Q: A lone phenylalanine sits among the aliphatic and charged side chains of a helical site on the target, an HTH merR-type domain-containing protein from Bacteroidota. How does a 73-residue minibinder meet it?

The target sequence is: MPYKDREIEKQYFTIGEVAAQFNVAPSLIRFWETEFEELRPRKSKKGNRLYTPQDVDIFRTIYHLVKERGYTIPGARDMLKQKGPQLKEKIDVIQSLEKIRKFMVTMKKELDAIGKAQQG

The starting binder is: STEGLSPEEQVEYKSDKLLDKNEIFVKEQTKNFPPELKKEVIEVAIDGPRVNVEEAIEDFEEIIEIVKMAPPQ

A: That residue is target Phe103, and Lys21, Asn22 and Phe25 of binder helix 1 gather around it. Helices 2 and 3 also lie against this stretch, while the binder's tail reaches target Met79, Gln86 and Leu87. All structures and binding outcomes here are computed, not measured. Each round is compared with the reference, the best design so far, which is initially the starting binder.

Q: What comes of p.Ala56Ser with p.Phe60Leu, both in helix 3?

A: Predicted binding is about the same. Binder Phe60 rests against target Leu97, Ile100, Arg101 and Met104, whereas the smaller leucine keeps only Ile100 and Arg101. Serine, like alanine, just grazes Met104. New packing of binder Val41 on target Leu97 and binder Val67 on target Ile94 may offset the missing ring.

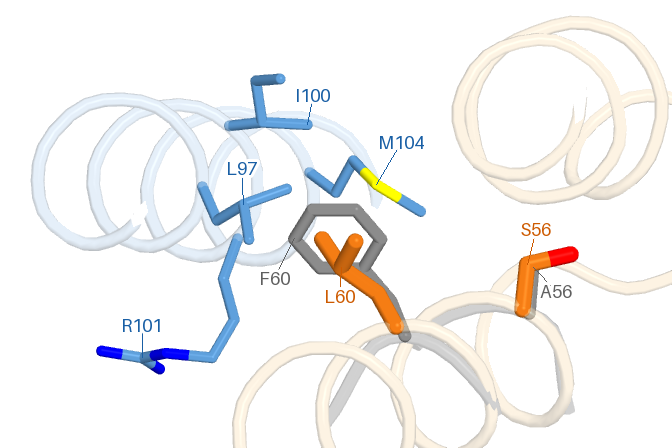
The substitutions p.Phe60Leu and p.Ala56Ser are shown with old side chains in gray, new ones in orange, and target Leu97, Ile100, Arg101 and Met104 in blue. These views use one predicted model apiece and draw its polar contacts as dashes; the text goes by what most predictions agree on, which may be fewer bonds.

Q: And p.Ala70Glu with p.Pro72Lys, in the tail?

A: There is no clear predicted gain or loss. Lys72 gives up the proline's contacts with target Met79, Gln86 and Leu87, and Glu70 only brushes target Arg69. The backbone hydrogen bonds from binder positions 68 and 70 to target Lys90 also disappear. The contacts do not explain why this costs so little.

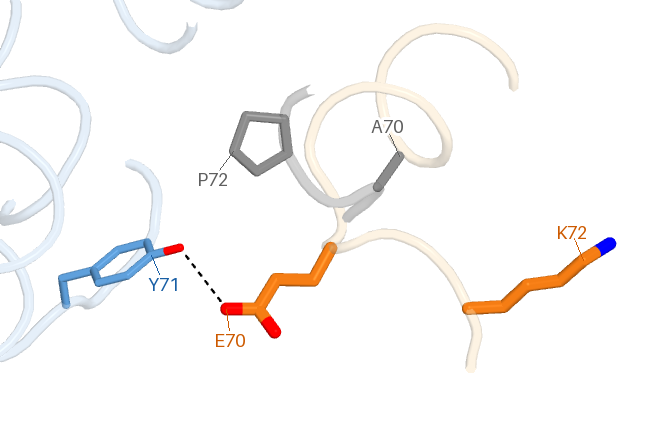
The substitutions p.Pro72Lys and p.Ala70Glu appear with target Tyr71, the old binder overlaid on the new pose.

Q: What does p.Lys14Arg do in helix 1?

A: It leaves the prediction level. Either side chain lies against target Ile114. Both carry a positive charge on a long hydrocarbon stem, and the stem is probably what the isoleucine meets.

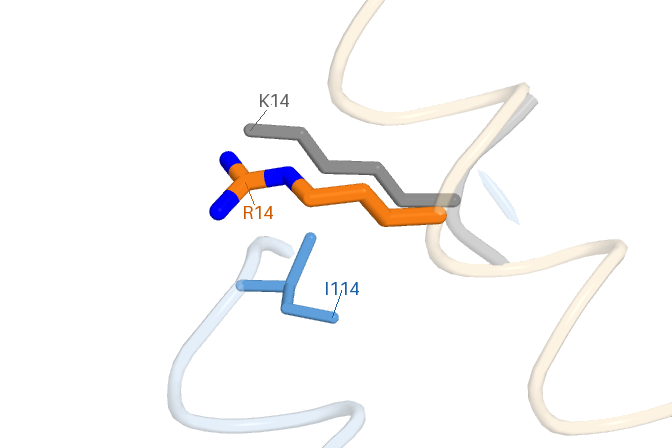
The substitution p.Lys14Arg is shown beside target Ile114.

Q: How about p.Leu19Pro in helix 1 with p.Glu61Asp in helix 3?

A: The pair is neutral for predicted binding. Asp61 keeps the glutamate's packing against target Arg101 and adds a salt bridge to it. Pro19 nearly loses the leucine's contact with target Met107, which binder Leu18 picks up, and binder Ile64 leaves target Glu98. Proline tends to strain a helix, so opposing effects may cancel.

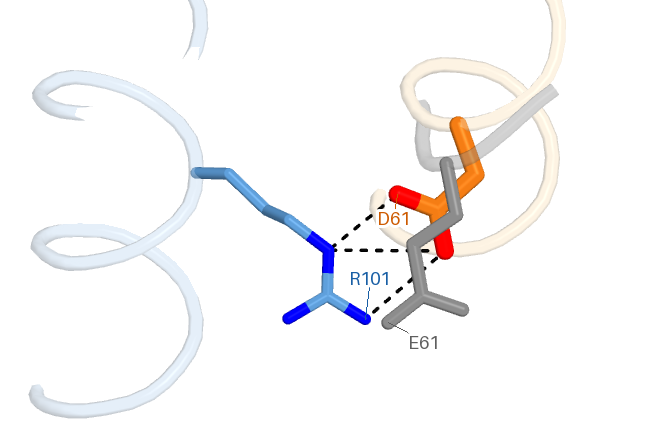
The substitution p.Glu61Asp is shown with target Arg101.

Q: What about p.Gln29Glu in helix 1, together with p.Ala70Glu?

A: Modelled binding hardly moves. Binder Gln29 leans on target Lys99 and Ile100. Glutamate keeps Ile100, forms a salt bridge with Lys99, and both touches and hydrogen-bonds to target Ser96. Binder position 70 retains its backbone bond to target Lys90.

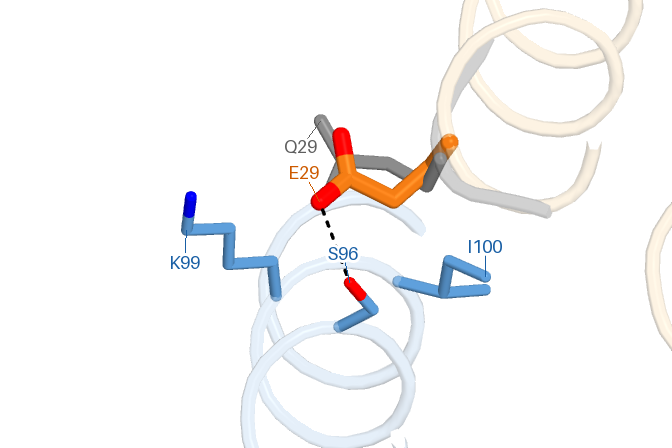
The substitution p.Gln29Glu appears among target Ser96, Lys99 and Ile100.

Q: And p.Gln29Glu by itself?

A: This too matches the reference in predicted binding. The same hydrogen bond to target Ser96 and salt bridge to Lys99 form. A charged group must shed water to make such bonds, which may consume what they offer over glutamine's packing.

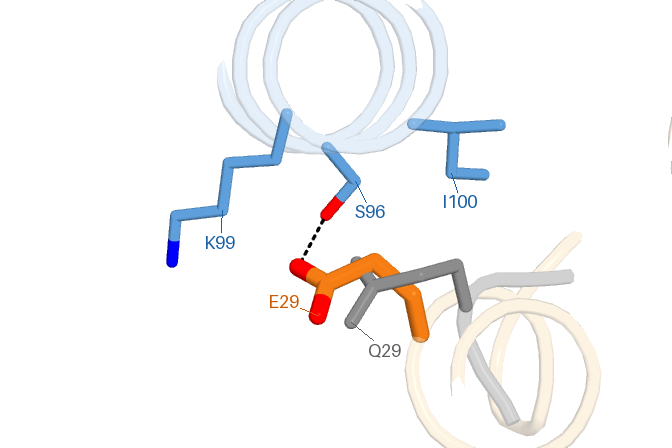
Target Ser96, Lys99 and Ile100 are drawn around p.Gln29Glu.

Q: What happens with p.Met69Lys, at the end of helix 3?

A: The prediction is essentially unchanged. Methionine skims target Glu68, Arg69 and Lys90, and lysine skims only Glu68 and Arg69, without forming a salt bridge. Binder Pro72 also slips off target Gln86. Neither side chain at position 69 seems engaged enough to matter.

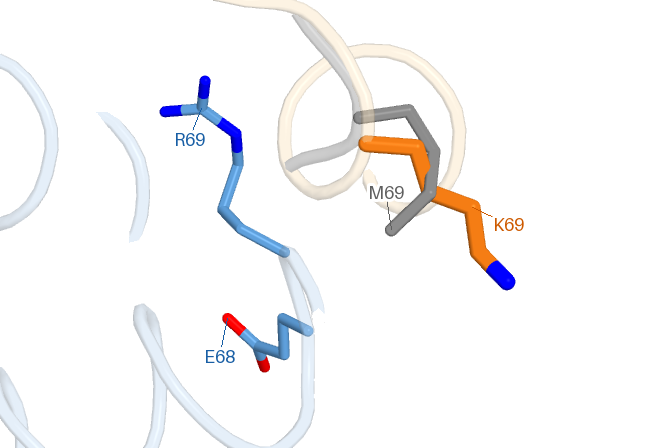
The substitution p.Met69Lys is shown near target Glu68 and Arg69.

Q: Suppose p.Met69Lys comes with p.Phe25Tyr in helix 1?

A: The predicted result is a tie. Tyrosine covers target Lys99, Ile100 and Phe103 as phenylalanine does, suggesting that the ring does the work and the hydroxyl is tolerated. Binder Lys69 now makes a backbone hydrogen bond to target Arg69, with no evident benefit.

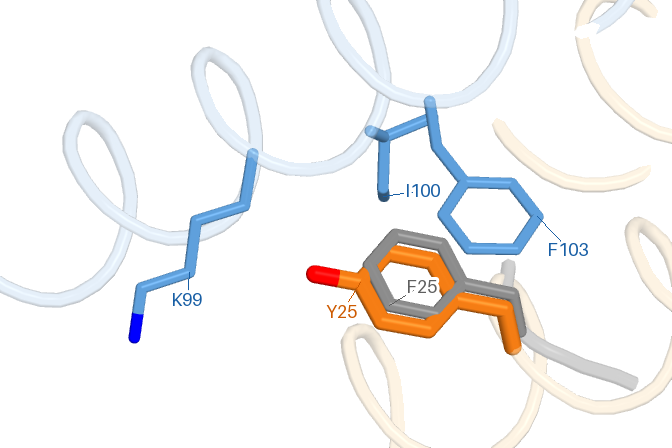
The substitution p.Phe25Tyr appears against target Lys99, Ile100 and Phe103.

Q: How does p.Val53Leu fare in helix 3?

A: Expected binding stays about where it is. The longer leucine keeps the valine's contact with target Lys108 and also reaches Met107, as does binder Leu18. Meanwhile binder Ala45 loses target Met104, so the packing seems merely redistributed.

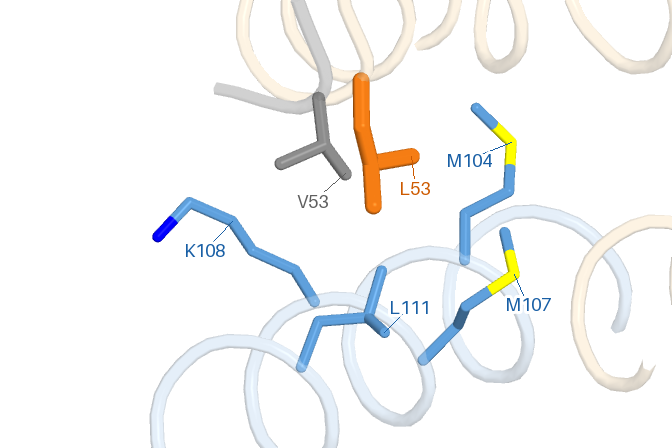
The substitution p.Val53Leu is shown with target Met104, Met107, Lys108 and Leu111.

Q: What does p.Pro72Val do in the tail?

A: It brings a predicted gain, and this design replaces the starting binder as the reference. Valine meets the same target residues as proline, Met79, Gln86 and Leu87, while binder Val67 loses its backbone hydrogen bond to target Lys90. The contacts alone therefore do not explain the gain. Perhaps a branched hydrophobic side chain, free of proline's backbone restriction, settles better on this largely nonpolar patch, where the charged lysine of the earlier round finds no steady hold.

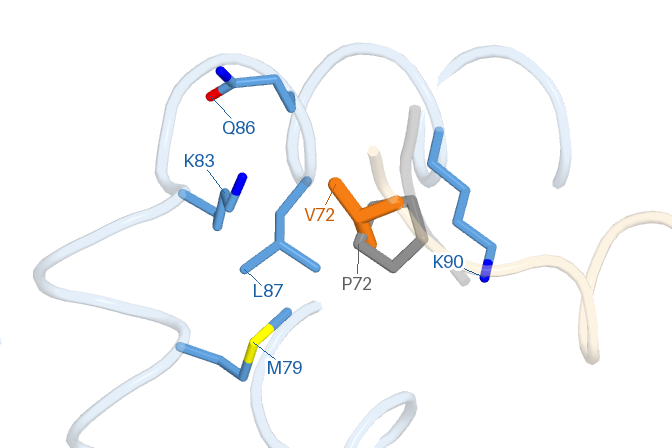
The substitution p.Pro72Val appears with target Met79, Lys83, Gln86, Leu87 and Lys90.

Q: With Val72 carried forward, what of p.Lys14Arg plus p.Asp20Glu in helix 1?

A: Neither a predicted gain nor a loss emerges. Arginine takes over the lysine's contact with target Ile114. Binder position 20 has no lasting target partner with either acid, so the interface looks much the same.

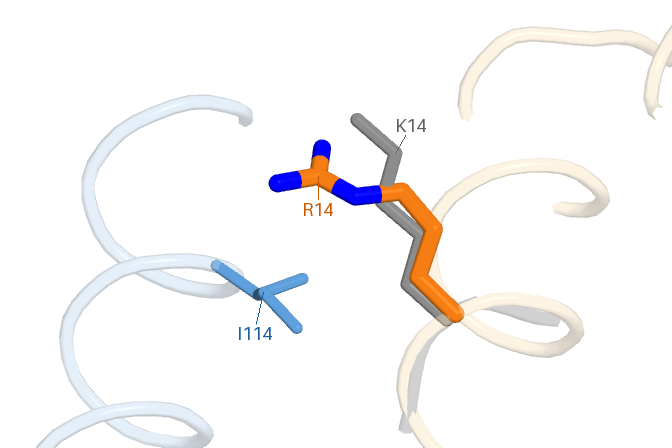
Target Ile114 is drawn next to p.Lys14Arg.

Q: And p.Lys14Arg combined with p.Gln29Glu?

A: The combination is level with the reference in the predictions. Binder position 14 stays on target Ile114. Gln29 here packs against target Ile100 alone, and glutamate adds packing and a hydrogen bond with Ser96 and the salt bridge with Lys99. Once more, these extra polar links bring no discernible advantage.

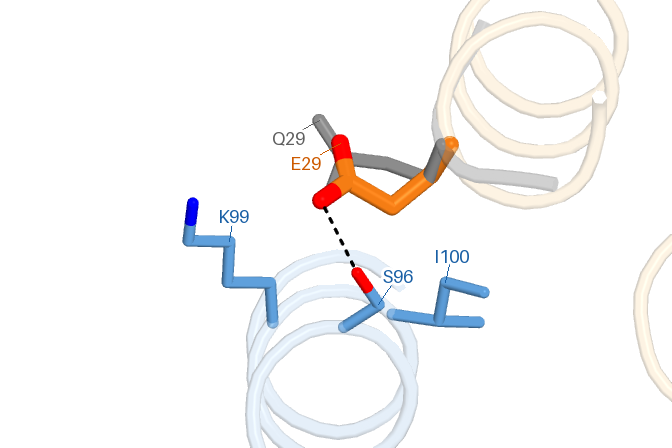
The substitution p.Gln29Glu is shown facing target Ser96, Lys99 and Ile100.

Q: What follows from p.Tyr13Phe in helix 1 with p.Pro49Ala in helix 2?

A: Computed binding holds steady. Neither ring at position 13 engages the target consistently. Binder Pro49 sits against target Met107, whereas alanine only grazes Met104 and Met107, and binder Lys21 comes away from target Phe103. Those lost contacts appear dispensable in this setting.

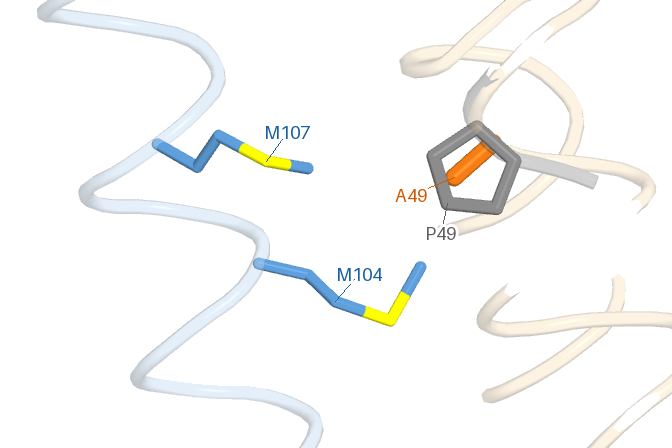
The substitution p.Pro49Ala appears near target Met104 and Met107.

Q: How about p.Asn22Leu in helix 1 with p.Lys68Leu in helix 3?

A: Together they make little predicted difference. Leu22 keeps the asparagine's contacts with target Phe103 and Met107 and adds Met104. Leu68 trades the lysine's salt bridges with target Glu68 and Glu98 for packing on His64 and Leu65, retaining Ile94 and the backbone bond to Lys90.

Elsewhere, binder Leu18 gains target Met107 as binder Pro49 loses it, binder Lys21 leaves target Phe103, and binder Ala70 loses a backbone bond to target Arg69. New hydrophobic contact may balance the lost interactions, but the substitutions cannot be judged separately.

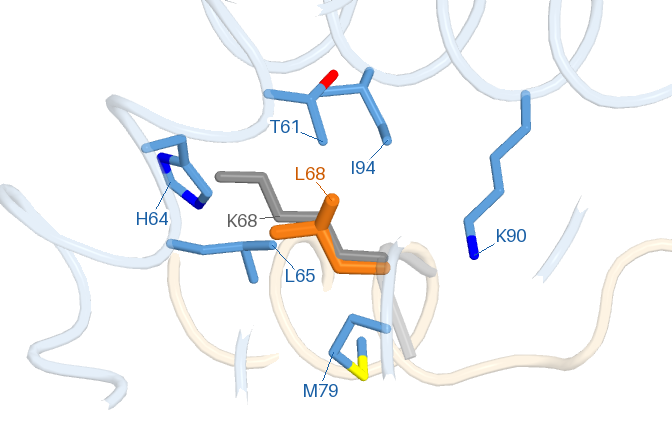
The substitution p.Lys68Leu is shown with target Thr61, His64, Leu65, Met79, Lys90 and Ile94, the old binder overlaid on the new pose.

Q: What does p.Ala70Glu do alone?

A: It is neutral in the prediction. Alanine and glutamate both make backbone hydrogen bonds to target Arg69 and Lys90. Such bonds need no particular side chain, and the new carboxylate forms no salt bridge with either basic residue.

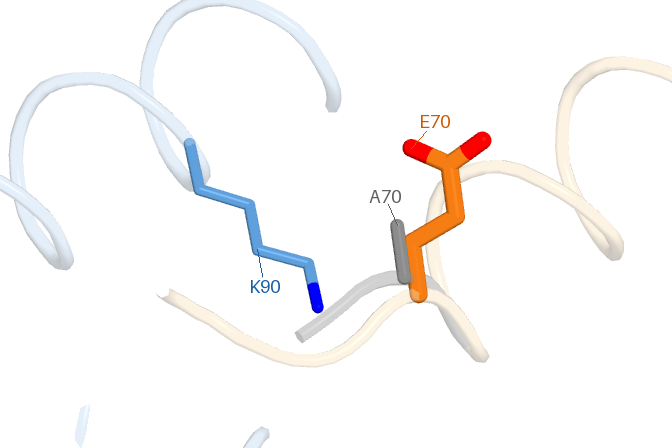
The substitution p.Ala70Glu appears beside target Lys90.

Q: And p.Lys14Arg alone, on this reference?

A: Predicted binding is again much the same. Target Ile114 remains the partner before and after, so the broader charged tip of arginine apparently finds nothing further to use.

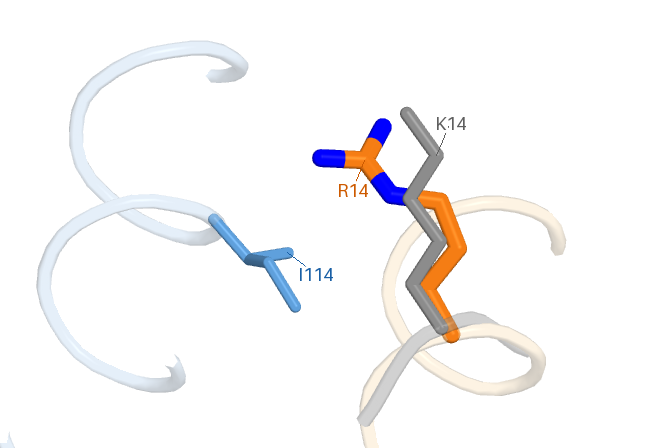
The substitution p.Lys14Arg is drawn with target Ile114.

Q: What about p.Thr30Val in helix 1?

A: No appreciable predicted change follows. Exchanging a hydroxyl for a methyl makes the side chain more hydrophobic without lengthening it, and both residues only brush target Ile100. The position probably lies too far out for that difference to count.

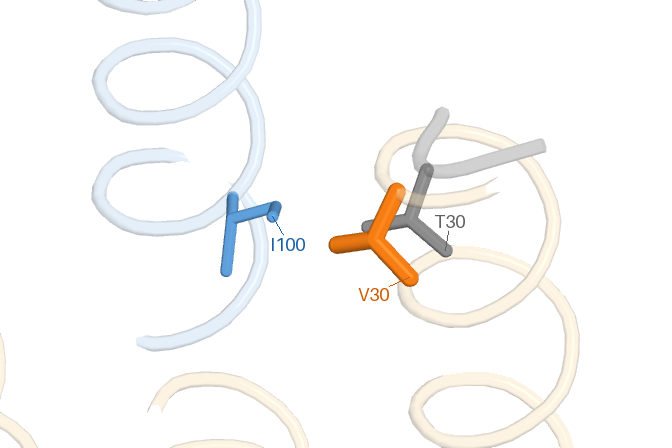
The substitution p.Thr30Val is shown near target Ile100.

Q: What comes of p.Ala70Glu with p.Pro71Asp, in the tail?

A: The pair gives a predicted gain and becomes the reference. Binder Pro71 hardly reaches target Arg69, whereas aspartate forms a salt bridge with it. Glu70 keeps the backbone bonds to target Arg69 and Lys90. Since p.Ala70Glu alone is neutral on the same reference, the gain points to Asp71 and its charge pairing, though it could depend on having Glu70 alongside.

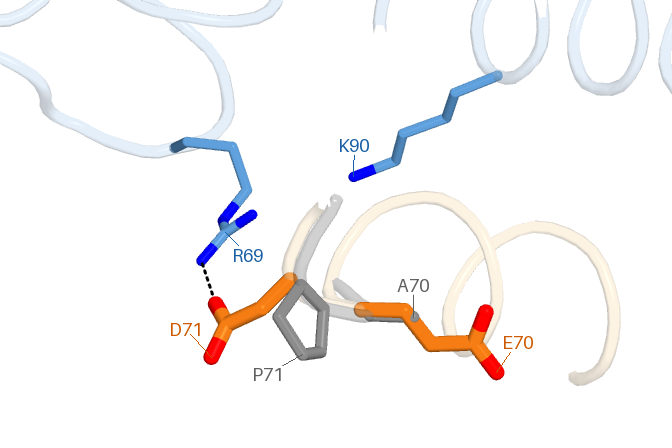
The substitutions p.Ala70Glu and p.Pro71Asp appear with target Arg69 and Lys90.

Q: Which design is best overall?

A: The one carrying p.Ala70Glu, p.Pro71Asp and p.Pro72Val, which shows a predicted gain over the start and a confidently modelled interface. Its Val72 lies against target Lys83, Gln86 and Leu87.

Its sequence is: STEGLSPEEQVEYKSDKLLDKNEIFVKEQTKNFPPELKKEVIEVAIDGPRVNVEEAIEDFEEIIEIVKMEDVQ

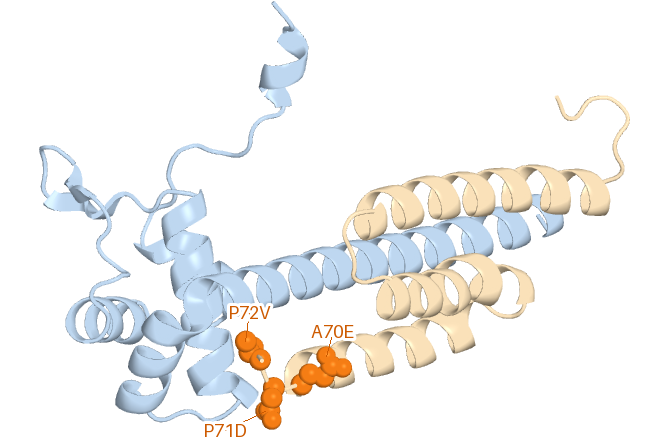
The whole final complex shows the target in pale blue and the binder in pale orange, with side chains that differ from the start as orange spheres.

Q: So what does this target want from a binder?

A: The predictions favor a long, mostly hydrophobic face with a tail matched to the adjoining surface. Binder Phe25, Val26, Phe33, Ile57, Phe60 and Ile64 cover the target stretch from Val93 to Lys108, and binder Val11 and Leu18 extend that cover to target Leu111 and Ile114. Most of these go unvaried, so their importance is inferred from the structures. Tyrosine at 25 and leucine at 60 are tolerated within paired substitutions. Binder Lys68 pairs with target Glu68 and Glu98, though leucine serves there too alongside Leu22.

The predicted gains come from the tail. They favor a small branched hydrophobic residue at 72, against target Gln86 and Leu87, and an acid at 71, facing target Arg69, with either alanine or glutamate at 70 able to keep the backbone bonds.

No round shows a clear predicted loss, so the cautions are modest. Lysine at 72, proline at 19 and alanine at 49 each give up packing in designs that gain nothing. Avoid, too, assuming that any added salt bridge helps: those to target Lys99 and Arg101 come with no improvement in predicted binding.